# Mutating a minibinder against an MBL fold metallo-hydrolase

The target is an MBL fold metallo-hydrolase from Actinomycetes, possibly one domain of a larger protein.

Target sequence: MVVDAPGHTAGSIALYLAEPRVLFTGDAVARSPQGQVMLGVFNVDPSEAAASFKRLATLDTEIACFGHGEPLTRDAAAELQAVTAHT

Its binding site combined strand residues L15, L17, V22, F24, I63 and C65 with loop residues E19, P20, E62, F66, G67, E70, P71 and T73. The 88-residue minibinder met it with helices 1 and 4.

Starting binder: SNQFGVHVSKKGKKNLILALALMMKDLMSSGGKNPEKILDAGGDKNPYAKKIAKLIKARAKKKKLSPADEKKFYINQIVDALKEIASQ

Computed backbone of the complex, before any changes:
Amino acid sequence: MVVDAPGHTAGSIALYLAEPRVLFTGDAVARSPQGQVMLGVFNVDPSEAAASFKRLATLDTEIACFGHGEPLTRDAAAELQAVTAHT
Amino acid sequence: SNQFGVHVSKKGKKNLILALALMMKDLMSSGGKNPEKILDAGGDKNPYAKKIAKLIKARAKKKKLSPADEKKFYINQIVDALKEIASQ
């Protein structure tokens, strides 16, 4: 399922596969070299990007792959939700 | 159905799903990388992913696809493989 994830660019998208519970965030979400999940950088619209991140965090996700940084390989939804809860 | 003929243990299932997902991530993020090389690199990480990558490449050759359509075909085939493995 293609999911619109605007904010980095107006046409930014993510891909969510419910069967394997895998999310590909593109550049909407990143993981730092220190392992921190964070909002993607260089957003055209930071407020829209934050809203997109919160929406992606609601998906039932085991594995999350990011445009930048190492994937989350277990309980990815919980980590995404924890980050968005502080915003 | 059983498009790829792969059966794995419960633990092997997660490892295969991860290998295929990373292959997909690289396909989605590559601006100029050769899709065949992406599948080869991903296949080297897991013997079942290697079998799936070989099947996908063989299927693509039969279709005589443009480079852009070949990348789409690889993505769609990996999506189908992920769904098939997850449903086992």

Structures and binding outcomes here were all predicted, not measured. Each mutant was made from the running best, initially this starting binder.

## M24L

Binder M24, on helix 1, lay against target F24. The M24L binder was predicted to match the running best and was not kept. Its pose was uncertain, so leucine's fit could not be judged.

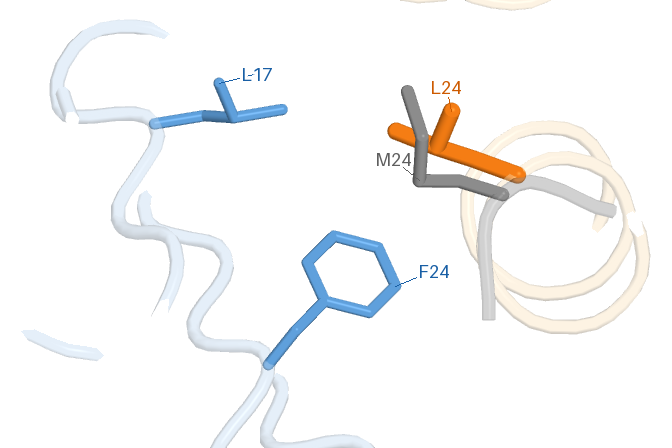
M24L near target L17 and F24, with the old side chain gray, the new one orange and target residues blue. The close-ups each come from a single predicted structure, whose polar contacts are dashed; the text counts only contacts that most of the models share.

## K14H/L22R

On helix 1, K14 formed a salt bridge with target E62 and a hydrogen bond to the T73 backbone, while L22 touched target P71. Versus the running best, K14H/L22R was predicted to bind far better, and it took over.

H14 kept the hydrogen bond and packed against target E62, I63 and R74. R22 retained P71 and added a salt bridge to target E70, while binder L82 gained target P20. Histidine's compact ring and arginine's charged reach may both have helped, but neither was isolated.

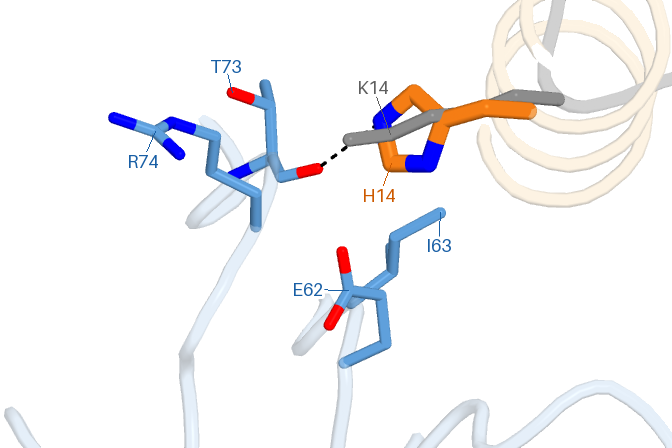
K14H beside target E62, I63, T73 and R74.

## H14W/A21S

Binder H14 nestled among target E62, I63, T73 and R74, and A21, also on helix 1, touched target F24. Next to the running best, this mutant bound far worse in the model.

W14 touched only T73, while S21 still met F24. Binder L18 lost target I63, and L82 lost target P20. Tryptophan may have been too bulky, or serine too polar.

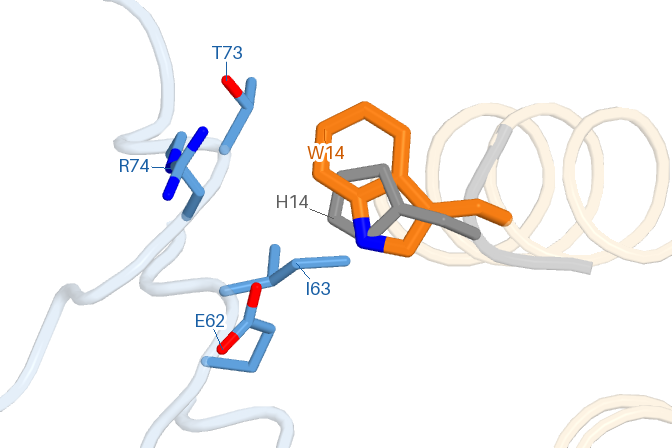
H14W with target E62, I63, T73 and R74.

## H14W/L18I/V79L

Besides H14, this changed L18, which contacted target I63 and T73, and V79 on helix 4, which contacted target L17. Predicted target engagement fell sharply. No reliable pose emerged, though both tryptophan mutants had now fared badly.

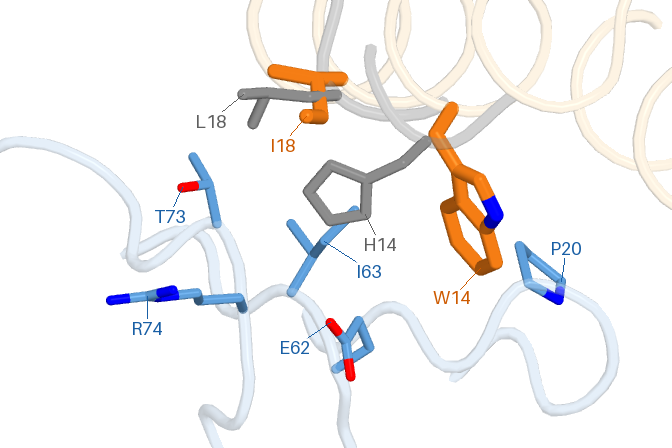
H14W and L18I near target P20, E62, I63, T73 and R74.

## A21F/K25Y

Binder A21 and K25 both touched target F24, and K25 also met C65 and hydrogen-bonded to the F66 backbone. Set against the running best, this mutant was a much weaker predicted binder. Its placement was uncertain, but the added rings could have crowded F24.

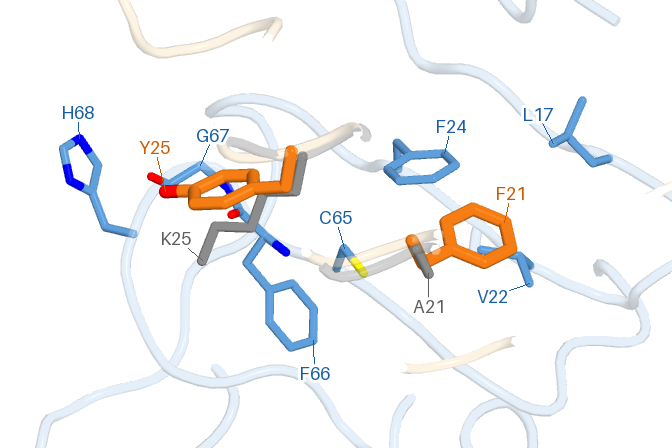
K25Y and A21F, overlaid on the earlier pose, near target F24, C65 and F66.

## A21F/V79K

Binder A21 and V79 covered target F24 and L17, respectively. This mutant was predicted to underperform the running best by a wide margin and had no dependable pose. Bulk at 21 or a charge against greasy L17 could have been responsible.

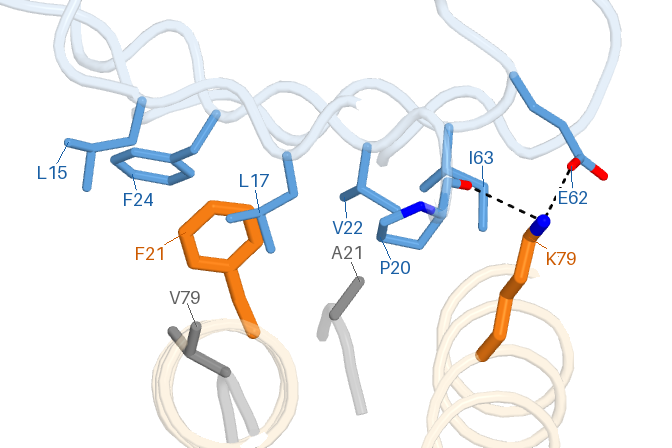
A21F and V79K near target L17, V22 and F24.

## H14K/R22L/S30G

H14 held the target's T73 backbone, R22 paired with target E70, and loop residue S30 made no lasting contact. Versus the running best, the mutant was expected to bind far worse. Its pose was unresolved, but the drop was consistent with undoing the earlier gain at 14 and 22.

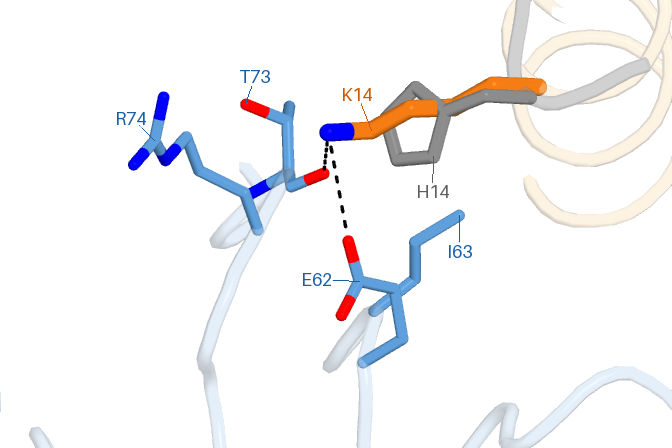
H14K among target E62, I63, T73 and R74.

## S9K/P35L

Neither S9, in a binder loop, nor P35, on helix 2, touched the target consistently. Next to the running best, S9K/P35L bound worse in the prediction. The new residues made no stable contact either, leaving the loss unexplained.

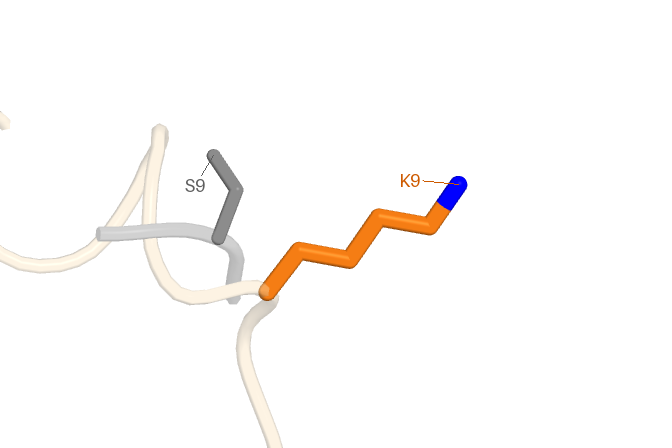
S9K, with no target residue close enough to draw.

## H14K/A21F/R22M

These helix 1 residues faced the target's E62/T73 patch, F24 and E70/P71, respectively. Modelled engagement was greatly reduced, with no trustworthy pose. Methionine could not supply arginine's salt bridge, but the other mutations had also appeared in poor mutants, so the cause stayed open.

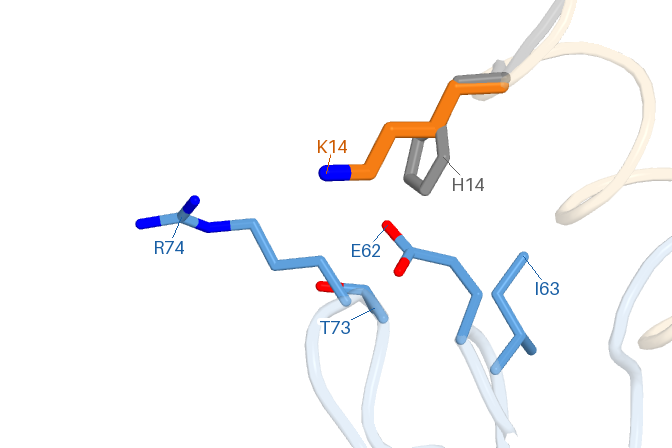
H14K, overlaid on the earlier pose, beside target E62, I63, T73 and R74.

## L82Y/K83R/A86G

On helix 4, L82 touched target L17 and P20, K83 touched E19, and A86 touched E19 and P20. Against the running best, this was a far weaker predicted binder. It could not be placed reliably. Tyrosine may have been oversized, or glycine may have loosened the helix.

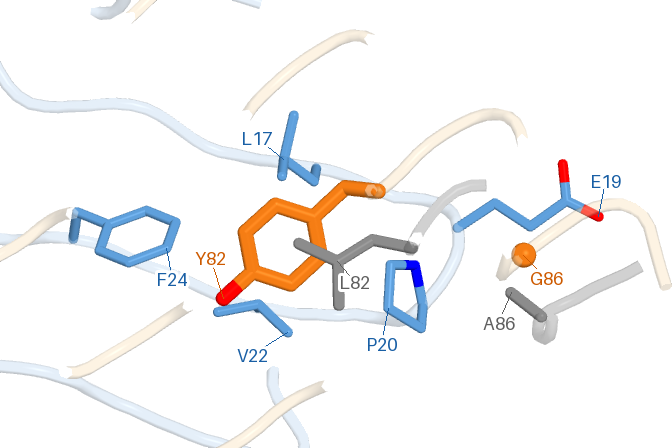
L82Y and A86G near target L17, E19 and P20.

## L82M

Binder L82 rested on target L17 and P20. With methionine there, the binder was predicted to outperform the running best, and it was carried forward. M82 kept the same partners, so its flexible, unbranched chain perhaps just fitted this hydrophobic surface more comfortably.

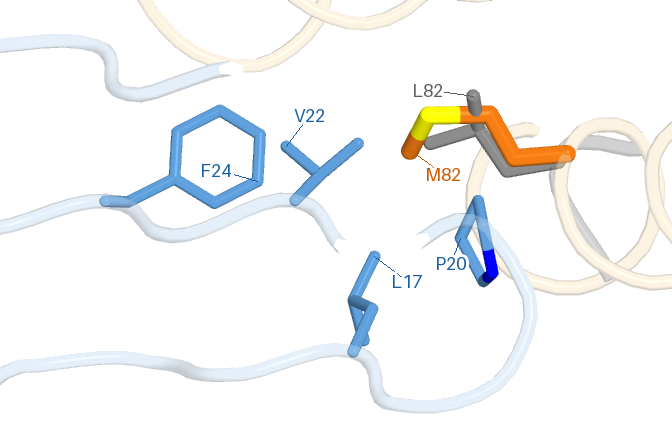
L82M beside target L17, P20, V22 and F24.

## H14R

Binder H14 packed against target E62, I63 and R74 and hydrogen-bonded to T73. Versus the running best, H14R was computed to bind far worse.

R14 formed a salt bridge with E62 but lost I63 and the hydrogen bond, and sat near positively charged R74. Binder L18 picked up target P71. Repulsion and poorer fit probably outweighed the salt bridge.

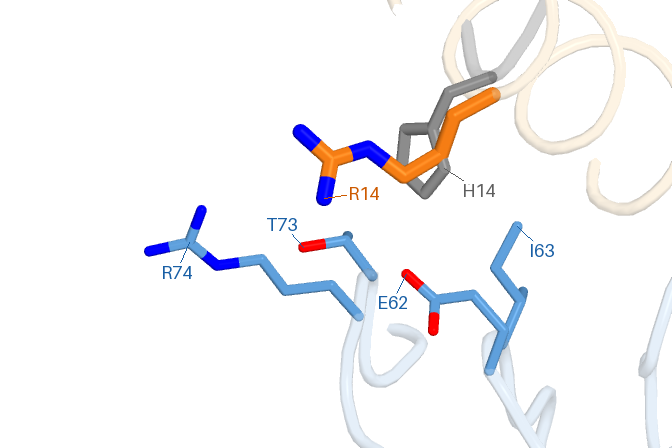
H14R with target E62, I63, T73 and R74.

## S29N/K83E/S87K

Binder K83 touched target E19, whereas S29 on helix 1 and S87 on helix 4 had no regular partners. Next to the running best, this mutant bound about equally well in the model and was not adopted.

N29 grazed target F66 and G67, E83 brushed L17, E19 and P20, and K87 reached E19. These contacts were probably too peripheral to matter much.

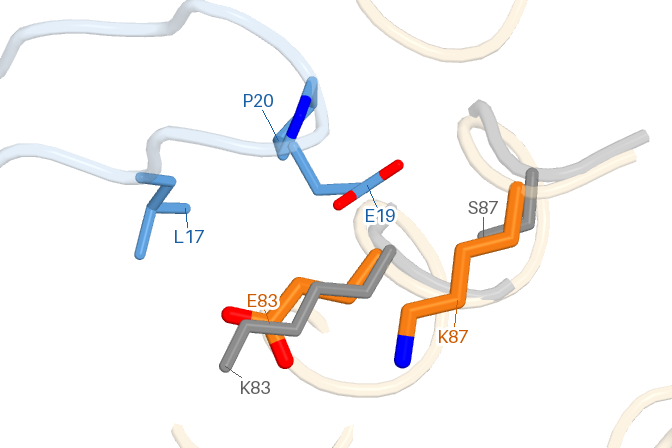
K83E and S87K near target L17, E19 and P20.

## S29N/K83E

Again S29 started without a steady partner and K83 against target E19. Predicted engagement was comparable to the running best, which stayed. Both new residues only skimmed the target, and omitting S87K made no evident difference.

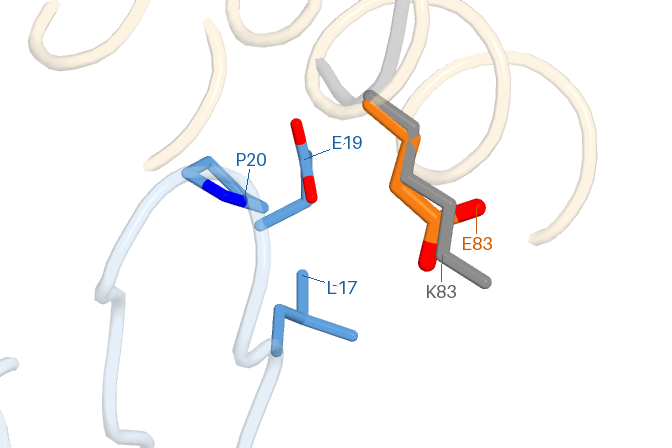
K83E near target L17, E19 and P20.

## N15A/D80A/K83E

Of binder N15 (helix 1), D80 (helix 4) and K83, only the lysine held a contact, with target E19. The mutant was a roughly equivalent predicted binder and was not retained. Neither alanine engaged the target and E83 made only glancing contact, suggesting tolerant positions.

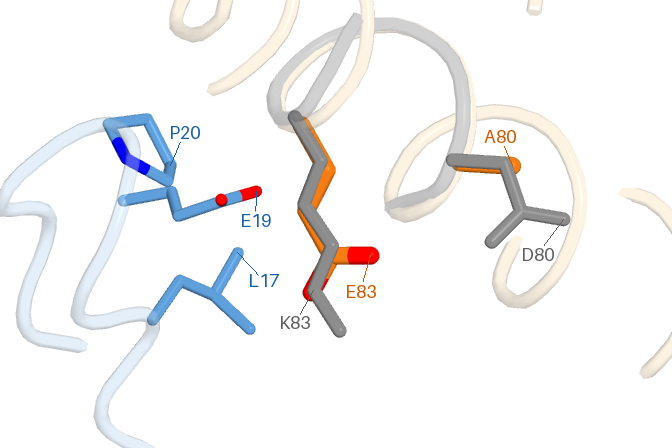
K83E and D80A with target L17, E19 and P20.

## N34G/K83E/S87K

Binder loop residue N34 and helical S87 lacked stable contacts, while K83 lay on target E19. This binder was predicted to match the running best, which remained in place. G34 stayed uninvolved, E83 hardly engaged, and K87 again met E19 without apparent benefit.

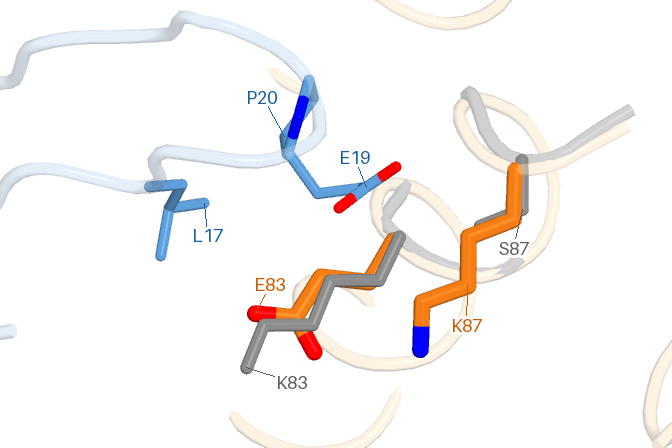
K83E and S87K beside target L17, E19 and P20.

## S29N

Binder S29 had no persistent hold on the target. Versus the running best, S29N was expected to bind about equally well and was not kept. Asparagine brushed target F66 and G67, presumably too lightly to help.

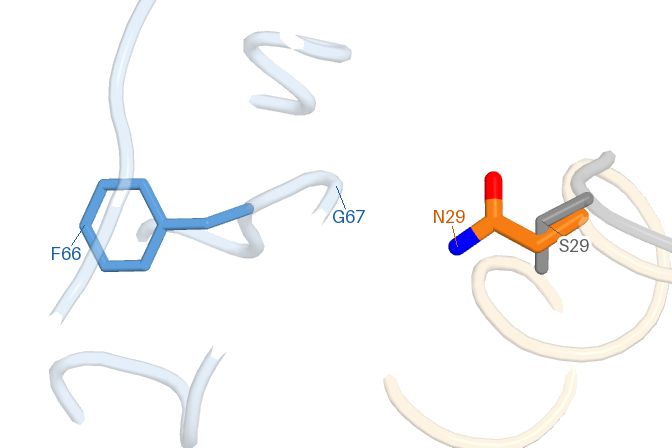
S29N near target F66 and G67.

## M24A/S29N/K83E

In the running best, M24 packed against target L15 and F24, S29 had no steady partner, and K83 touched target E19. This mutant was predicted to bind better and became the running best.

A24 kept only F24, but N29 now hydrogen-bonded to the target's F66 and G67 backbone and packed against G67. E83 remained marginal. Binder M82 gained target F24, and K25 gained target P71 while losing a hydrogen bond to the G69 backbone.

Since S29N/K83E had been neutral, M24A made the difference in this background, though it was never tested alone. The smaller side chain may have let helix 1 settle so that N29 could engage.

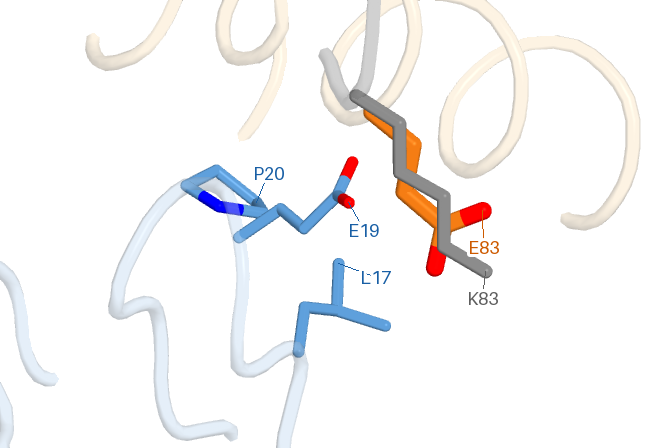
K83E with target L17, E19 and P20.

## What this target wants from a binder

The best design carried K14H/L22R/M24A/S29N/L82M/K83E. It had a confidently modelled interface and was predicted to bind far better than the start.

Final binder: SNQFGVHVSKKGKHNLILALARMAKDLMNSGGKNPEKILDAGGDKNPYAKKIAKLIKARAKKKKLSPADEKKFYINQIVDAMEEIASQ

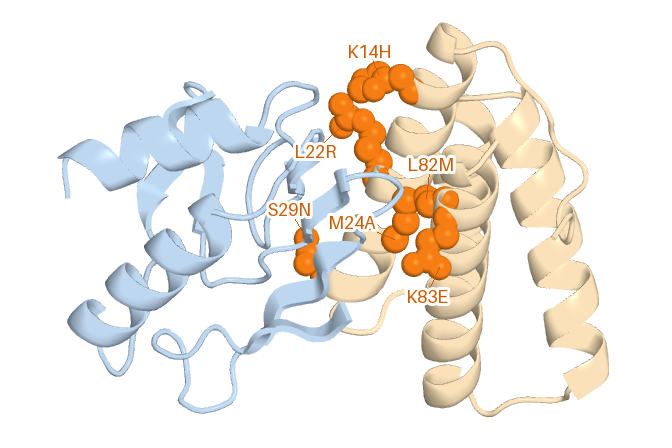
The final complex, with the target pale blue, the binder pale orange and the side chains changed from the start as orange spheres.

The predictions favored a hydrophobic center with polar anchors around it. Binder A21, A24, K25 and M28 covered target F24, while I17, V79, M82 and A86 covered the target's L17/P20 patch, and L18 met target I63 and T73. Small residues appeared to suit 21 and 24, and flexible methionine suited 82.

The favored anchors were histidine at 14 for the target's T73 backbone, arginine at 22 for target E70, and asparagine at 29 for the target's F66/G67 backbone, the last engaging fully only alongside A24. Binder positions 83 and 87 tolerated charge changes.

The clearest thing to avoid was arginine at 14, beside target R74. The predictions also disfavored mutants with lysine or tryptophan at 14, phenylalanine at 21, leucine or lysine at 79, or tyrosine at 25 or 82, although those mutations were tried only in combinations.